Engineer: How does a binder grip a site made mostly of loops, where flexible methionines lie beside backbone polar groups and an aspartate? The target is a DUF2147 domain-containing protein from Rhodoblastus.

Its sequence is: MKRNYWAALVAASGIALTIAAPAAWATEIAGDYTRPNGDKARVSVSDGKLYCKIVSGSQPGFEMCHGMEKTGAGIWQGGQMKHPSMPGMMTFNGTVTATASGLSIKGCAVGQSMCDAENWARN

The starting minibinder is: EEIIEEIFRFFMEWFEELDELAKNNNGRVSRREARRLARKMLRDFREFYLEIMRRLEEEGASEEEREEIERMMLQMLRFFMRQLRKAQ

Backbone model:
Amino acid sequence: MKRNYWAALVAASGIALTIAAPAAWATEIAGDYTRPNGDKARVSVSDGKLYCKIVSGSQPGFEMCHGMEKTGAGIWQGGQMKHPSMPGMMTFNGTVTATASGLSIKGCAVGQSMCDAENWARN
Amino acid sequence: EEIIEEIFRFFMEWFEELDELAKNNNGRVSRREARRLARKMLRDFREFYLEIMRRLEEEGASEEEREEIERMMLQMLRFFMRQLRKAQ
């Protein structure tokens, strides 16, 4: 009886812990997305930092995310977020969070206040 | 450059004032407070806008540059008014 418990625990632990979930999340968030307004956006991860830009729509080439740091599983943050409907010098405290259907992107003008957020759907 | 920084400061001060008022009331601003704040903001914005446009012309800014600055100022004003409505 005690041997069956040990065998079951080892098998479950070994399989679940050896999956490269953190690396899969970093790779998974990179890709192409659709914004609520229909724009197409591309998310990339370079040197462990997250970038995103509009690739088609009203402002192709506009960079919304620049050099965001990973602060948790599926969570990136940075203070250099920009929005295409705002002046280019205005930066937001940004949070990008991986979701089941894509990602959530939020920008706040004053600390974590005066925020706007939207969801991008994975293409 | 210096003018753009002044525009940013003008709006950031208004953003912070709205945040402070809402923070003291569970993230909400009463309809009366929202109307008062909107009227005060629009009055101060009009005066600030006219001064910015005057300074741009005195410094020799092109019509295109002045229109771009105007667009920036209106974008930030619309953002403030949207946040004010959301706080009601």

Analyst: It must cover greasy side chains while giving polar groups partners. This binder meets the site with helices 1 and 3. All structures and outcomes here are computed predictions, not measurements.

Engineer: Take F15→L + Q83→Y. Binder F15, in helix 1, touches target M90 and M114. Q83, in helix 3, touches M114 and hydrogen-bonds to target D116.

Analyst: Computed binding goes down sharply. No reliable pose emerges, so contacts cannot show which substitution is responsible.

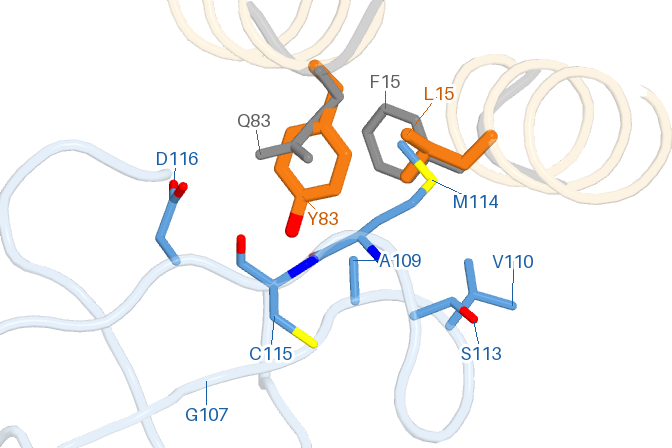
F15→L + Q83→Y is overlaid on the earlier pose near target M114, C115 and D116, with old side chains gray, new ones orange and target residues blue. Only one of the repeated predictions is pictured each time, with dashes for its possible hydrogen bonds; the description keeps to bonds found in a majority of the models.

Engineer: What about F15→L + A22→V? A22, also in helix 1, has no steady target contact.

Analyst: This is a far better predicted binder and becomes the best design so far. L15 keeps target M114 but leaves M90, and V22 makes no steady contact. Binder L18 and D19 gain M114, while Q75 and F79 lose some contacts. Helix 1 may settle differently, though neither substitution can be credited alone. Since leucine is acceptable here, Q83→Y probably hurt the previous variant.

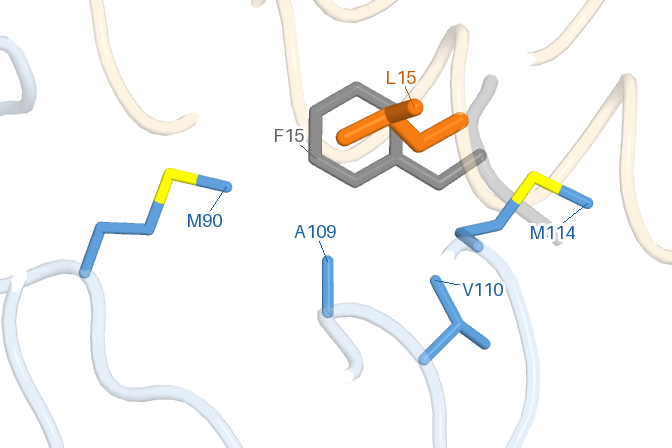
F15→L is shown with target M90, A109, V110 and M114.

Engineer: With that pair carried forward, what does M76→E do? This helix 3 methionine rests on target P87.

Analyst: It is predicted to destabilize the complex. E76 touches target M86 and P87, and binder Q75 regains a backbone hydrogen bond to target S85. Those gains probably cannot repay stripping water from a carboxylate among nonpolar side chains.

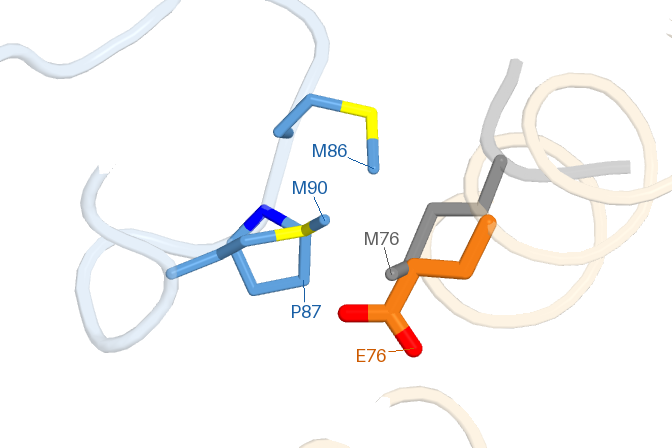
M76→E is shown with target M86, P87 and M90.

Engineer: And F79→Y? This helix 3 ring contacts target M86, F92, A109 and D116.

Analyst: Computed binding goes down. Y79 touches target M86, M90, F92 and A109 and hydrogen-bonds to the M114 backbone, but binder Q83 loses its bond to the target C115 backbone. Accommodating the hydroxyl may cost more than its new bond returns.

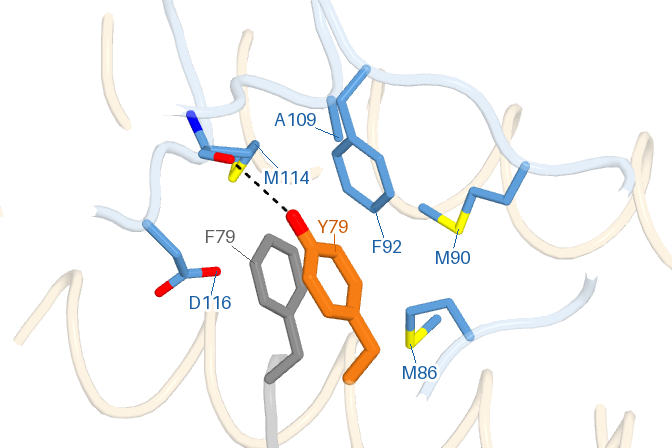
F79→Y appears among target M86, M90, F92, A109 and M114.

Engineer: Consider M12→E + D19→R in helix 1. M12 only grazes target M90, A109 and V110. D19 touches target V110 and M114 and hydrogen-bonds to S113.

Analyst: The variant is a far poorer predicted binder, with no dependable pose. Glutamate may bring charge too near a greasy patch, or arginine may disrupt the serine bond, but their effects cannot be separated.

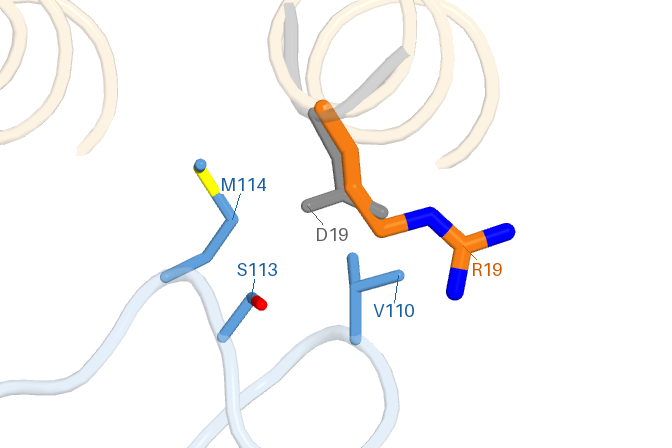
D19→R is overlaid on the earlier pose beside target V110, S113 and M114.

Engineer: What if D19→L alone replaces that partner of target S113?

Analyst: Computed binding drops. Leucine touches target V110, S113 and M114 but cannot make the hydrogen bond, and binder E16 loses V110. This spot seems to prefer a polar partner despite its greasy neighbors.

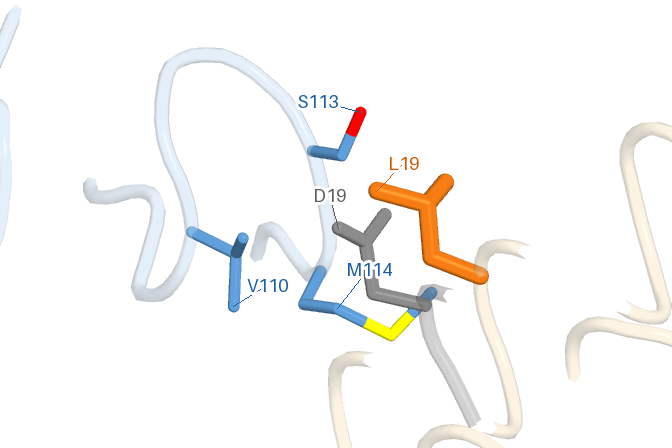
D19→L is shown with target V110, S113 and M114.

Engineer: How about F79→H + R82→H in helix 3? F79 lies against the target's M86, F92 and A109 cluster, and R82 forms a salt bridge with target D116.

Analyst: The pair is predicted to destabilize the complex greatly. H79 retains only M86, while H82 touches D116 with a hydrogen bond in place of the salt bridge. Lost nonpolar coverage and lost charge pairing could both contribute.

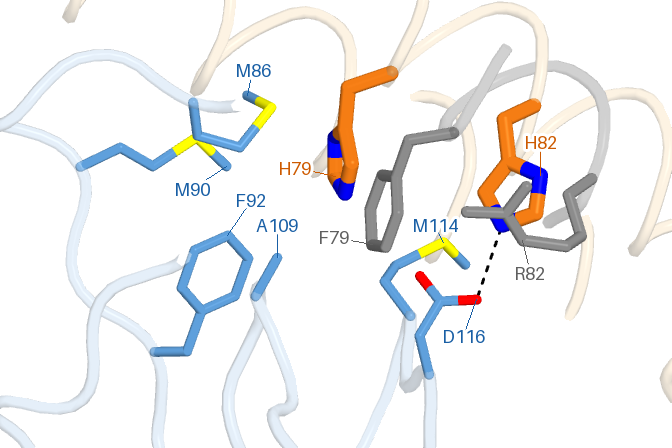
F79→H + R82→H appears with target M86, F92, A109 and D116.

Engineer: Binder M72, in helix 3, leans on target P87. What happens with M72→Y?

Analyst: That gives a poorer predicted binder. Tyrosine still touches P87, but binder D19 loses target M114. The rigid ring might shift how the binder sits, though the local contacts offer no clear explanation.

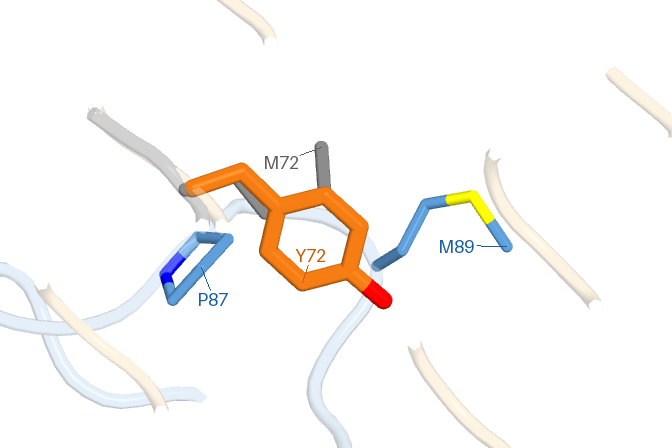
M72→Y is shown near target P87 and M89, with the old binder overlaid on the new pose.

Engineer: And F8→M, where the helix 1 ring meets target M89 and M90?

Analyst: Computed binding goes up, making this the best design so far. M8 keeps both methionines, while binder Q75 gains contacts with target M86 and P87 and a hydrogen bond to the S85 backbone. A flexible side chain may let that loop sit more snugly against helix 3.

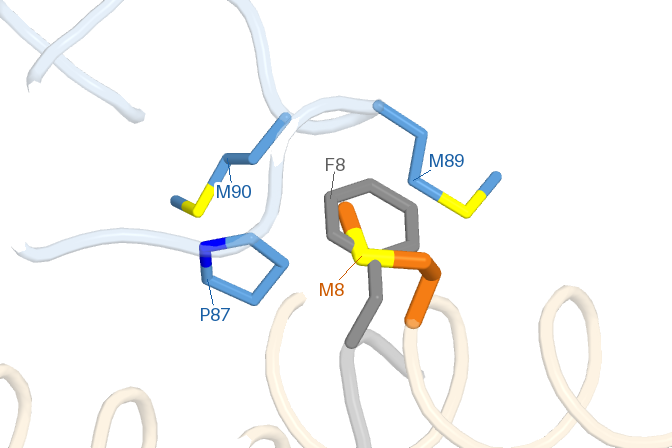
F8→M is shown with target P87, M89 and M90.

Engineer: Keeping M8, what does L18→M do? This helix 1 leucine touches target M114.

Analyst: Computed binding falls steeply. M18 still reaches M114, but binder E16 loses target V110, D19 loses M114, and Q83 loses its bond to the target C115 backbone. Leucine's branched shape probably helps seat this whole stretch.

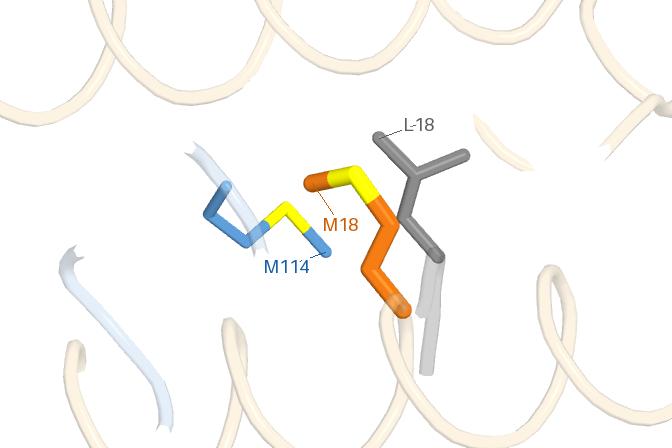
L18→M appears beside target M114.

Engineer: What about I4→E? I4, early in helix 1, contacts target M89.

Analyst: It is predicted to stabilize the complex and joins the best design so far. E4 still touches M89, and binder Q83 loses its hydrogen bond to target D116, so the contacts do not explain the gain.

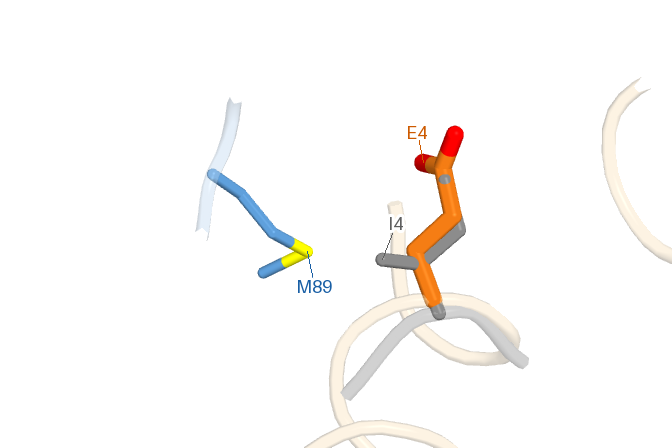
I4→E is shown beside target M89.

Engineer: Binder Q83 now touches target M114 and hydrogen-bonds to the C115 backbone. How does Q83→W fare?

Analyst: It makes a much poorer predicted binder. Tryptophan keeps M114 but lacks the backbone bond, and binder Q75 loses target M86. Along with the earlier variant containing Y83, this suggests that bulky rings fit poorly where a slim amide can reach the backbone.

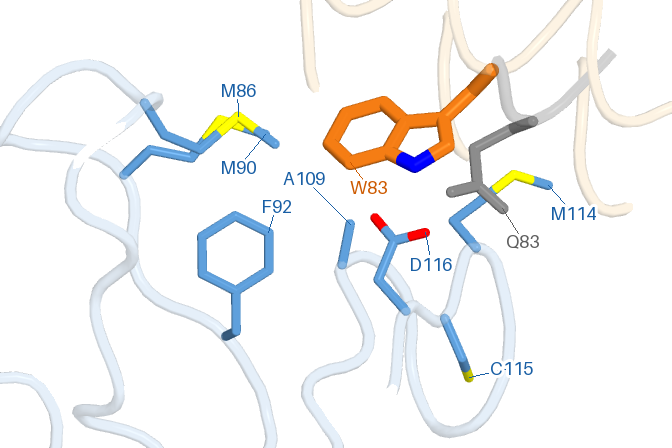
Q83→W appears with target M86, F92, M114, C115 and D116.

Engineer: And F79→R? The ring currently covers target M86, M90, F92 and A109.

Analyst: Computed binding goes far down. Arginine forms a salt bridge with target D116 and a hydrogen bond with the target's H83, but keeps only M86 of the ring's partners. Binder Q75 also loses target S85 and M86. Neither the polar bonds nor added contacts from binder M12 and M76 seem to replace the ring's coverage.

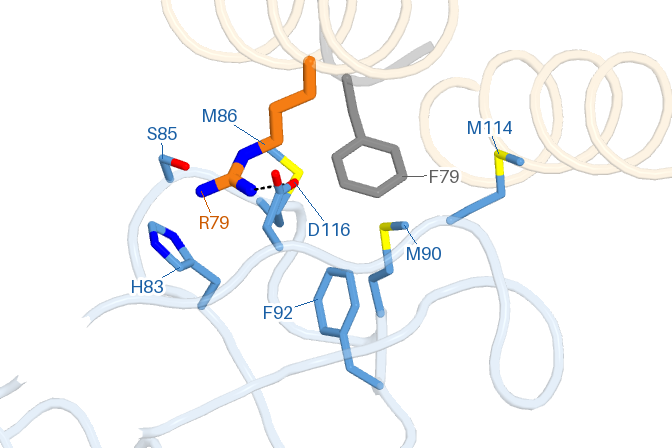
F79→R is shown with target H83, M86, M90, F92 and D116.

Engineer: What does A38→G do in helix 2, where alanine has no steady target contact?

Analyst: Computed binding is essentially unchanged, so A38 stays. Glycine makes no steady contact either, although binder M76 gains target M86. The position is probably too remote to matter much.

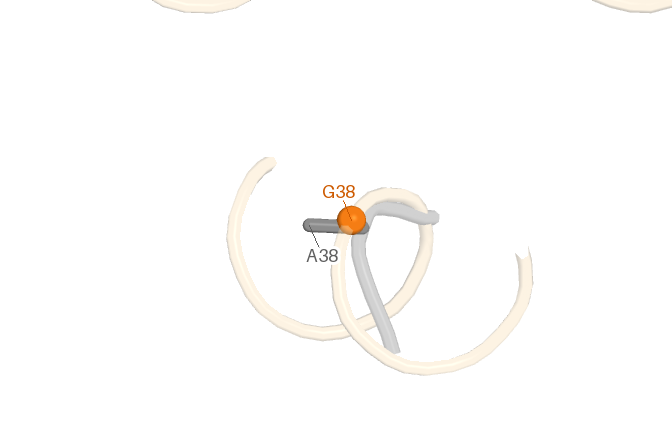
A38→G is shown with no target residue close enough to draw.

Engineer: And M76→L, with that methionine now touching target P87 and M90?

Analyst: The variant is about as good a predicted binder, and M76 is retained. Leucine touches only P87. Compared with the glutamate result, this suggests that nonpolar character matters more here than reaching M90.

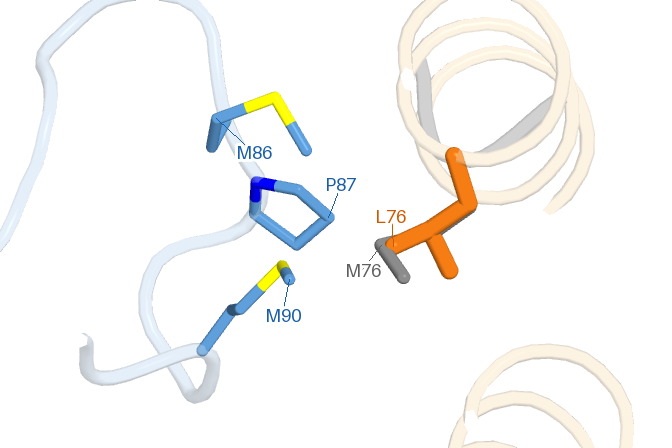
M76→L appears with target M86, P87 and M90.

Engineer: What about E4→S, shortening the binder side chain against target M89?

Analyst: Computed binding holds about level, and E4 stays. Serine only brushes M89, so close contact there seems dispensable. The earlier gain may reflect replacing isoleucine with something polar more than adding charge.

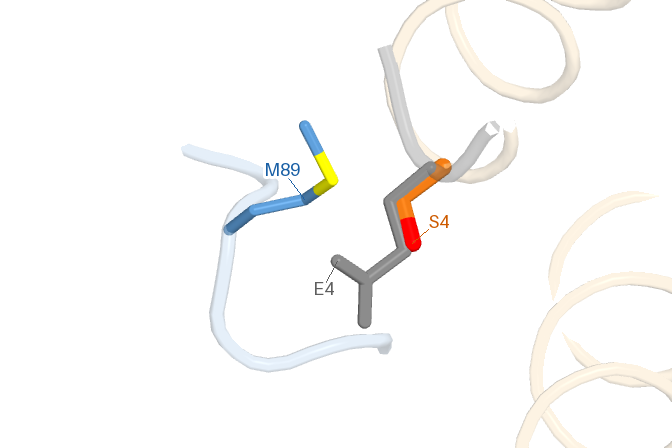
E4→S is shown beside target M89.

Engineer: Which design comes out best overall?

Analyst: The one carrying I4→E + F8→M + F15→L + A22→V, a far better predicted binder than the start, with a confidently modelled interface.

Its sequence is: EEIEEEIMRFFMEWLEELDELVKNNNGRVSRREARRLARKMLRDFREFYLEIMRRLEEEGASEEEREEIERMMLQMLRFFMRQLRKAQ

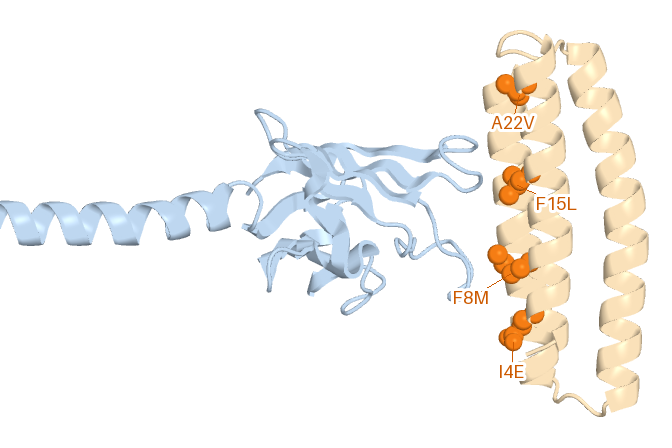
The whole final complex shows the target in pale blue, the binder in pale orange and side chains that differ from the start as orange spheres.

Engineer: So what does this target want from a binder?

Analyst: The predictions favor a well-fitted nonpolar center. Binder F79 covers target M86, M90, F92 and A109, while L15 and L18 meet target M114, with L15's benefit seen only alongside V22. Along the target's P87 to M90 loop, methionine is preferred to the aromatic alternatives at binder positions 8 and 72, and position 76 accepts methionine or leucine. Position 4 can be glutamate or serine.

Around that center, they favor specific polar partners: binder D19 for target S113, Q75 for the target S85 backbone, and Q83 for the target C115 backbone. Binder R82 and K86 pair with target D116, although no variant isolates them or Q75. The predictions argue against a carboxylate at binder position 76, more polar replacements at 79, bulky rings at 83, methionine at 18 and leucine at 19. A new hydrogen bond or salt bridge is a poor trade when it disturbs the fit around it.